Mutating a helical minibinder against a DUF4738 domain protein

This site, on a DUF4738 domain-containing protein from Bacteroidota, mixes nonpolar side chains with acidic ones across a set of strands and loops. A binder must cover the greasy patches without stripping water from charges it cannot pair. All structures and binding outcomes here come from computation, not experiment.

Target: MKQLYFIFVVVLCMATGCGSKKDASGDSDQHIFQIDSVDRVTGVQRMQVSRTNQDIVCNGKKYRLFIDRSPSDSLKKVKSDAGIFTDNRIVLKIARENGTTLFSKTFTKQNFASLIPDRYLTHSILEGMVFDDEKTSNSKNIILAASVSIPMTDLYIPFSIIITPDGKMTMERDEDMGDLPPLQGNGIN

Starting binder: LIELLRIRKSLKSNARMLAKSKGKDSPEYKFVKELADIYTEIIITLYKLFGDPDEKTRKLVEGIMQ

In silico complex, binder last:
């Protein structure tokens, strides 16, 4: 019982935002303890804003990578048995070492529509995007990992975003995920 | 239970992103993954002991018990 109580106390401290002072810098790090918010009146749930700036290397060249995931009220809300969820927009900007723009795009979940079934897309939110250092180090292209997820479930679909040195983009489902799991039995009617 | 489920989901989402950005051998990933697993065990234990009056919450917990 002491170990469960201690674990519960530690978990509560982390739920209140205690645990990392890296937020004071605010430059390239994502808060690992960011918890979704719930509007007390409407019950609408939102992810926290995540903004990162990061210097990366691809094929021996340096780039500056900016990623901003933000909830957007202009996007259609996602409804499920678990509640009502605000969807996110992600701004991706990649600059060359000299400051010129290599790539700039604002993403919504609709940008991935051709890669997933419509029911999966309808019930999902755009969850996040991060630089994939391992895949980029084995490639001549800048590779980012992105995902959509079904809120309050373990269901998600991972994607790779591939940016060439001349600024062209392709997107694909991440090969690590095989067949999509069923939506039924995971809080979706 | 629903608030614990929300916290668990946030931890699992963060862990997935850390696995890609920092690797599964990173201390950041291992810590967040362990926390997500602890929350999973707490949620399941509380559900087995007390249940939940809300049918939608019960379905969500039963989905993760597989």

The binder has 66 residues in three helices, and helix 1 makes most of the contacts. Mutations always refer to the binder, and the partners they touch belong to the target. Each mutant is built on and compared with the template, the best design so far.

Mutant 1. M17K+Y39H. M17, in helix 1, rests on target G128 and V130; Y39, in helix 2, has no stable partner. The variant is predicted to bind less avidly than the template. K17 keeps V130 but lies near target R69, while H39 only grazes the target. Charge repulsion is a plausible cause, though the mutations are not separated.

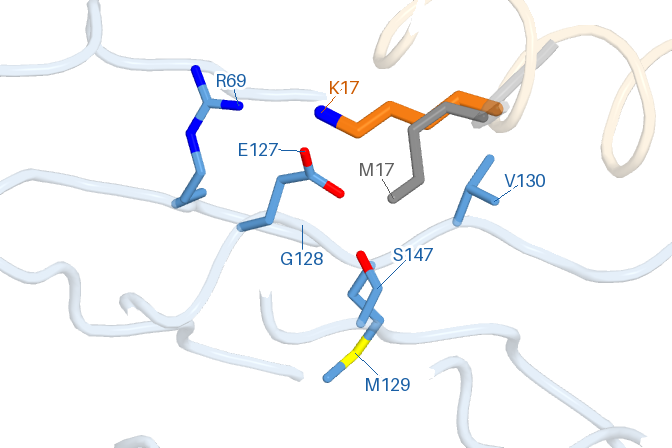
M17K, with the old side chain gray, the new one orange, and target residues including R69, G128 and V130 blue. These views use one predicted model apiece and draw its polar contacts as dashes; some don't hold up in repeat predictions, and the text doesn't count them.

Mutant 2. R6E+L35H. R6, in helix 1, lies against target D36, V38 and M152 and hydrogen-bonds to Q45; L35, in helix 2, brushes F33. After both mutations, the binder is predicted to hold on more loosely. E6 keeps Q45 and M152 but leaves D36 and V38, and H35 finds no lasting contact. A carboxylate may be unwelcome so near acidic D36.

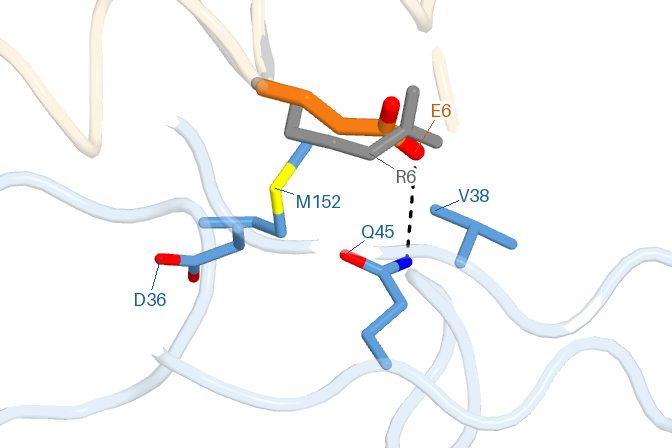
R6E beside target D36, V38, Q45 and M152.

Mutant 3. L5F+S13F. In helix 1, L5 grazes target M152 and S13 hydrogen-bonds to E127. If the binder takes on this pair, its engagement is expected to be preserved. F5 settles on M152 and F13 on E127 and G128, but the hydrogen bond goes and the pose shifts. Gains and losses appear to cancel, and the template stays.

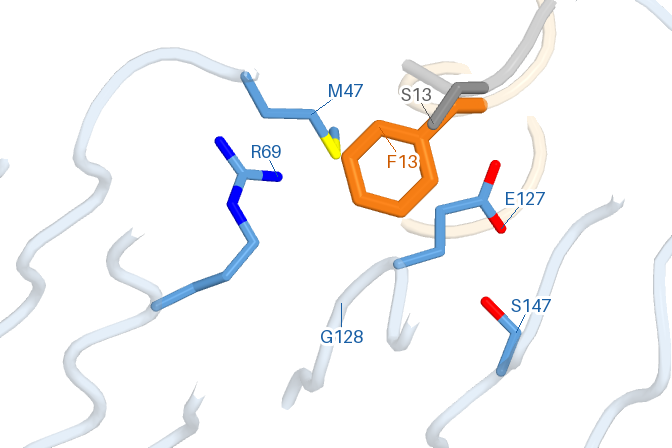
S13F near target E127 and G128.

Mutant 4. M17F. M17 covers target G128 and V130. The variant is predicted to bind more avidly, and becomes the template. F17 keeps both partners and adds E127 and A146. Glycine leaves the strand surface open, so a flat ring probably covers it well, here outweighing a lost hydrogen bond from binder N14 to the target I32 backbone.

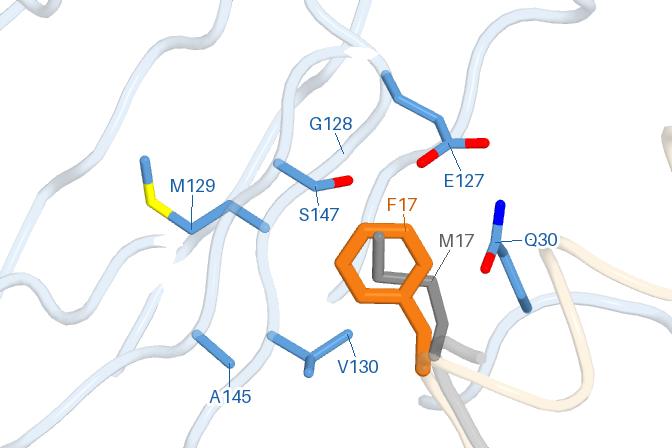
M17F with target E127, G128, V130 and their neighbors.

Mutant 5. I2Y+L46I. I2, at the start of helix 1, touches target M152; L46, in helix 2, has no steady partner. With these mutations, the modelled binder holds on more tightly, and both are carried forward. Y2 keeps M152, leans on A82, and hydrogen-bonds to Q45 and the A82 backbone. A ring with a polar tip seems suited to this mixed surface. I46 still makes no stable contact, but an indirect contribution remains possible.

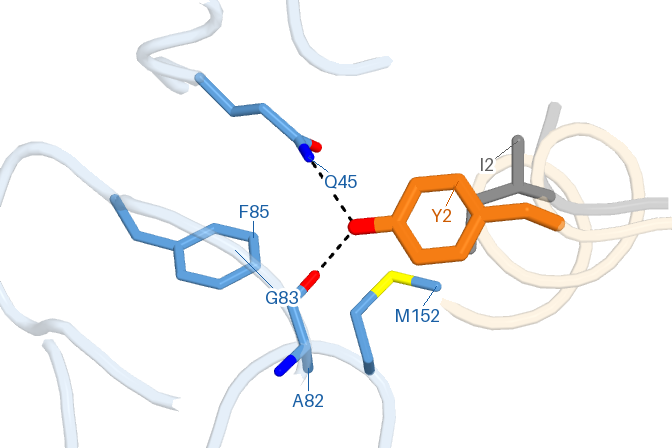
I2Y among target Q45, A82 and M152.

Mutant 6. R6I+K20E+E28M+Q66N. R6 hydrogen-bonds to target Q45 and the D36 backbone. K20, further along helix 1, forms salt bridges with D132 and D174, although K135 is close. E28 has no steady partner, and terminal Q66 bonds to the G185 backbone. With these four, engagement is predicted to be impaired. I6 offers only packing, E20 faces D132 with a like charge, and neither M28 nor N66 holds a contact. The lost polar pairings probably account for the decline.

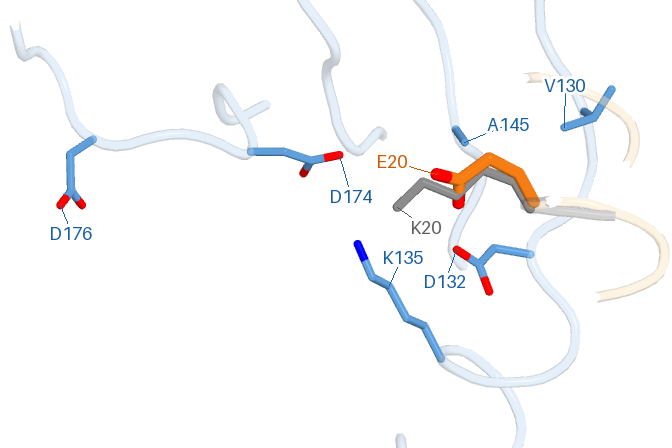
K20E near target D132, K135 and D174.

Mutant 7. R16I+F17M+E41K+I42L. R16 pairs with target E127 and lies on Y156, and F17 covers the G128 patch. In helix 2, E41 has no lasting contact and I42 grazes target F6. The variant is expected to bind far less avidly. I16 keeps Y156 but cannot form the salt bridge, M17 trades E127 and A146 for M129, and K41 and L42 have no stable partners. Leaving E127 without its counter-charge may be costly, though no mutation is isolated.

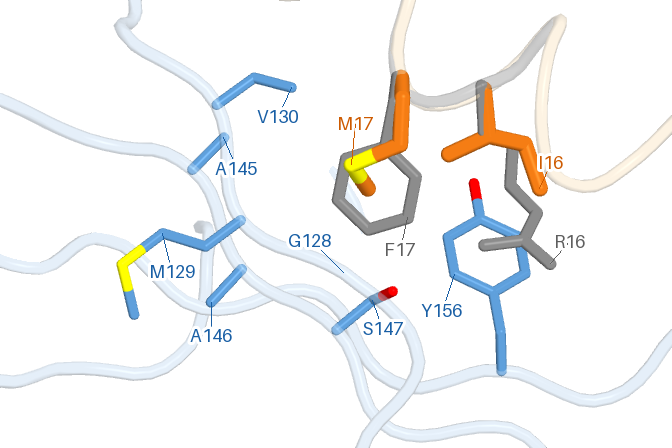
F17M and R16I with target G128, V130, A146 and Y156.

Mutant 8. L5Y+R8A+K12V+T45F. L5 brushes target M152, R8 forms a salt bridge with D154, and K12 lies against that same aspartate; T45 has no regular partner. After these mutations, the predicted hold is much looser. Y5 reaches M152 and F45 reaches target I7, but A8 and V12 let go of D154. Binder K9 pairs with it instead, giving up hydrogen bonds to target S149, I150 and T153. Disruption of this polar network probably outweighs the added packing.

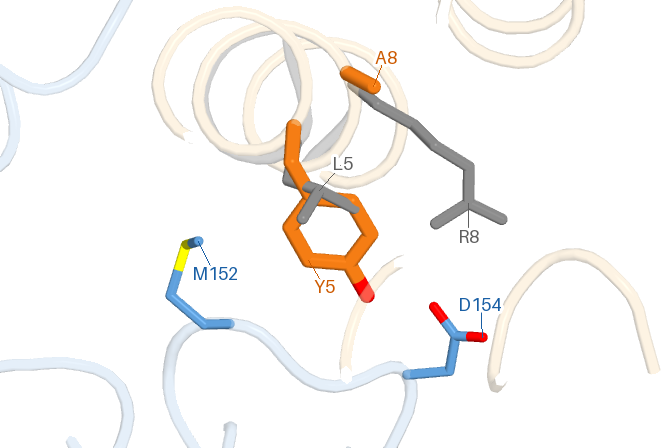
L5Y and R8A beside target M152 and D154.

Mutant 9. Y2I+K9V+K12T+L60Y. Y2 bonds to target Q45 and A82, K9 to S149 and the I150 and T153 backbones. K12 touches D154, and L60, in helix 3, sits on A82 and M152. If the binder takes on this set, its computed engagement is impaired. I2 and V9 merely rest on M152, T12 hardly reaches D154, and Y60 moves to T153. The forfeited hydrogen bonds are a likely cause.

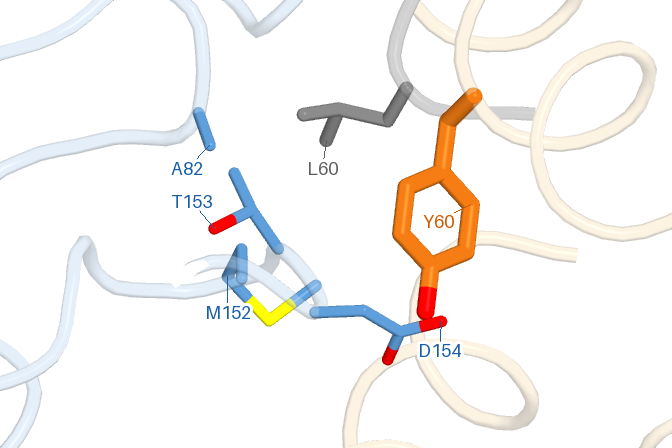
L60Y near target A82, M152 and T153.

Mutant 10. F17M+K56I. F17 contacts target E127, G128, V130 and A146; K56, in helix 3, lies against D81. The variant is predicted to bind about as well as the template, which is retained. M17 covers only G128 and V130, while I56 keeps D81. The tie is unexpected after mutant 4: perhaps K56I compensates, or the ring matters less in this background. It also suggests that F17M alone does not explain mutant 7.

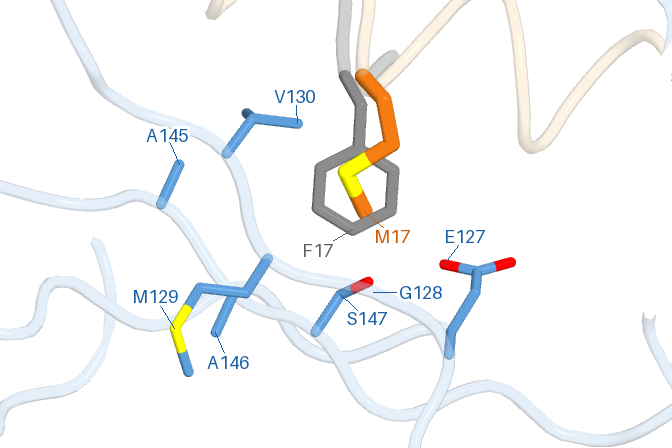
F17M with target E127, G128, V130 and A146.

Mutant 11. K20R. K20 bridges target D132 and D174 and rests on A145. After the swap, the binder is expected to hold on about as tightly, so the template stands. R20 keeps these contacts, stays near K135 and adds a hydrogen bond to S160. The positive charge seems to matter more than which side chain supplies it.

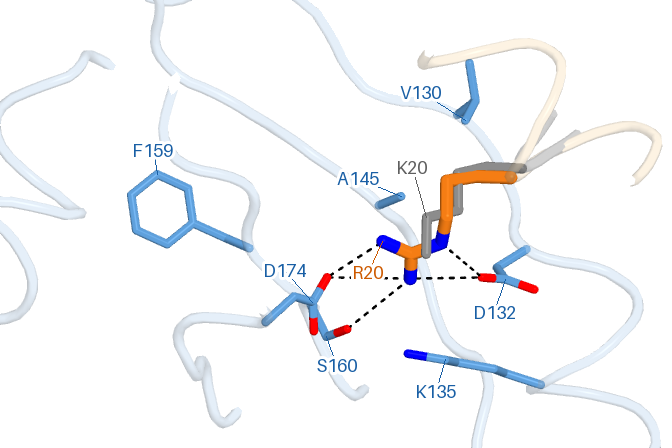
K20R among target D132, K135, S160 and D174.

Mutant 12. Y2R+R6K+F31Y+E41N. Y2 and R6 both hydrogen-bond to target Q45, and R6 also to the D36 backbone. F31, in helix 2, lies on I32 and F33; E41 has no steady partner. With these mutations, engagement is expected to weaken. R2 gains the D81 backbone but loses Q45, K6 loses D36, Y31 only skims F33, and N41 stays unengaged. Lysine may be unable to replace arginine's several hydrogen-bond donors, but the blame cannot be apportioned.

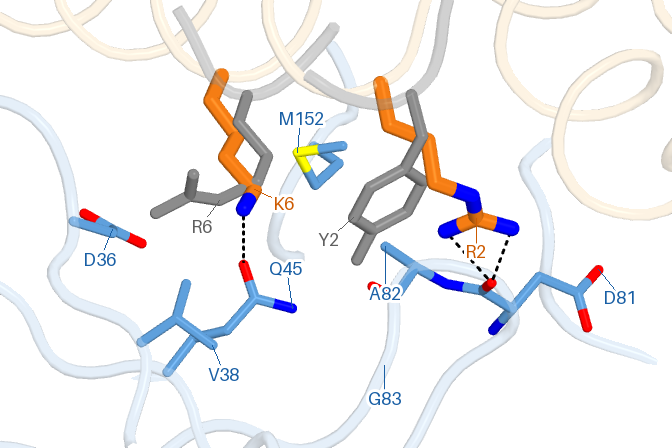
Y2R and R6K near target D36, Q45, D81 and A82.

Mutant 13. F17W+E41L. F17 sits on the target patch around G128, and E41 lacks a stable contact. The variant is predicted to bind less avidly. W17 leaves E127 but spreads onto M129, A145 and S147, while L41 remains unpartnered. Elsewhere, binder K9 loses target I150 and binder S21 loses V130. The larger ring may nudge helix 1 out of place, although E41L could also contribute.

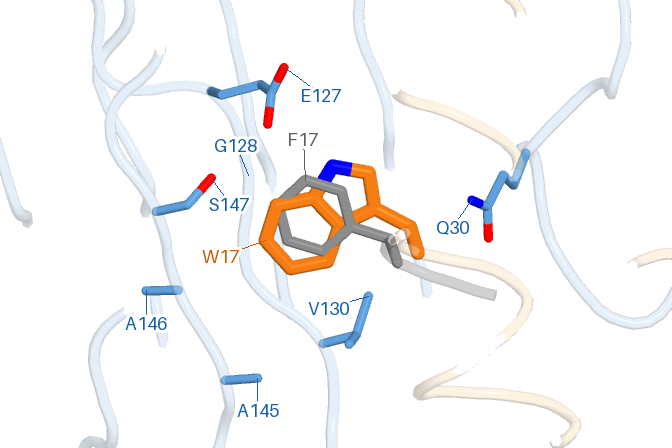
F17W over target G128, V130, A145 and S147.

Mutant 14. K12N+S13R+L18H+K20Y. Along helix 1, K12 touches target D154, S13 bonds to E127, L18 grazes I32, and K20 pairs with D132 and D174. After these mutations, the predicted hold is far looser. The model cannot place the binder reliably, so no new contacts can be read. Removing two lysines from acidic partners may contribute, but the cause is unresolved.

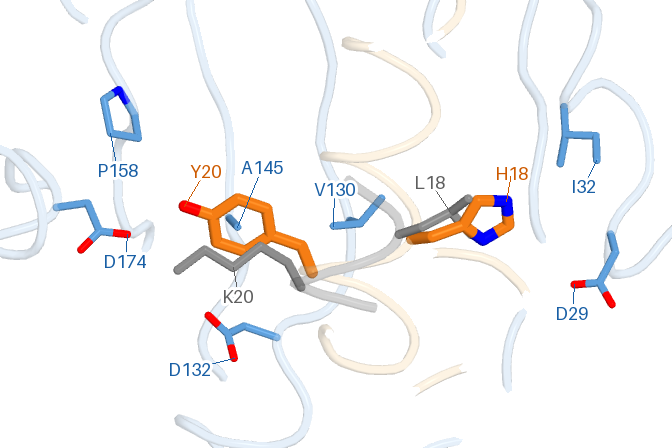
K20Y and L18H, with the variant overlaid on the template's pose, near target I32, D132 and D174.

Mutant 15. S10R+L11M+K20R+F31Y. S10, in the middle of helix 1, hydrogen-bonds to the target Q34 backbone. L11 brushes I32, K20 bridges D132 and D174, and F31 lies on I32 and F33. If the binder takes on all four, engagement is predicted to be enhanced, and they are kept. R10 lays its stem on I35 and M47 and forms salt bridges with D36 and E127. R20 and Y31 retain their predecessors' contacts, M11 has no steady partner, and binder K12 gains a salt bridge with target D154. Since K20R alone is modelled as neutral, R10 is the most plausible contributor, though it is never tested singly.

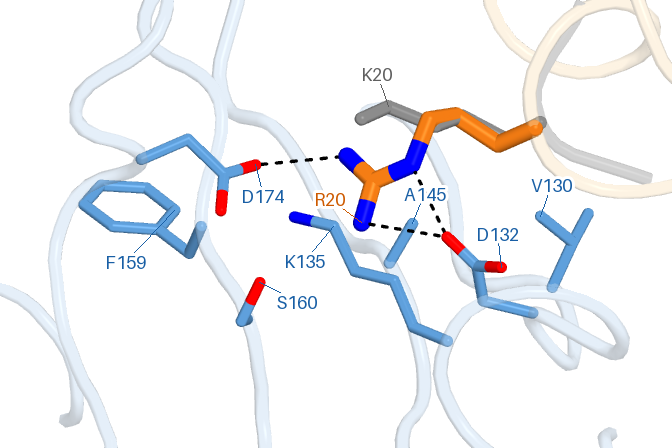
K20R beside target D132, A145 and D174.

Mutant 15 is the best design overall, carrying I2Y+S10R+L11M+M17F+K20R+F31Y+L46I. It is predicted to bind far better than the start, with a confidently modelled interface.

Final binder: LYELLRIRKRMKSNARFLARSKGKDSPEYKYVKELADIYTEIIITIYKLFGDPDEKTRKLVEGIMQ

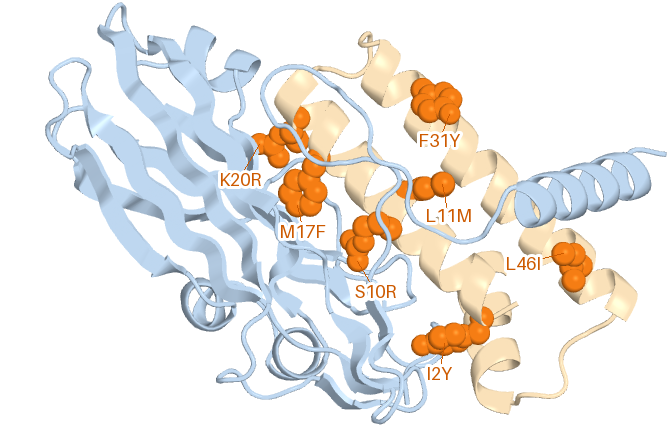
The final complex, with the target pale blue, the binder pale orange, and side chains that differ from the start as orange spheres.

The predictions favor a helix 1 that answers the target's acids with positive charge: binder R8 and K12 at D154, R10 at D36 and E127, R16 at E127, and lysine or arginine at position 20 for D132 and D174. They also favor hydrogen-bonding side chains at binder positions 2, 6 and 9, with tyrosine and arginine facing target Q45 and lysine facing S149 and the nearby backbone. Binder position 17 suits a medium-sized nonpolar residue over target G128 and V130, preferably phenylalanine, though methionine can serve. Binder Y31 and V32 add packing around target I32, and L60 on A82 and M152.

The predictions disfavor acids at binder positions 6 and 20, lysine or tryptophan at 17, and trading the charged or hydrogen-bonding side chains at 8, 9 and 16 for nonpolar ones. These warnings come from combined mutations, so each is an inference.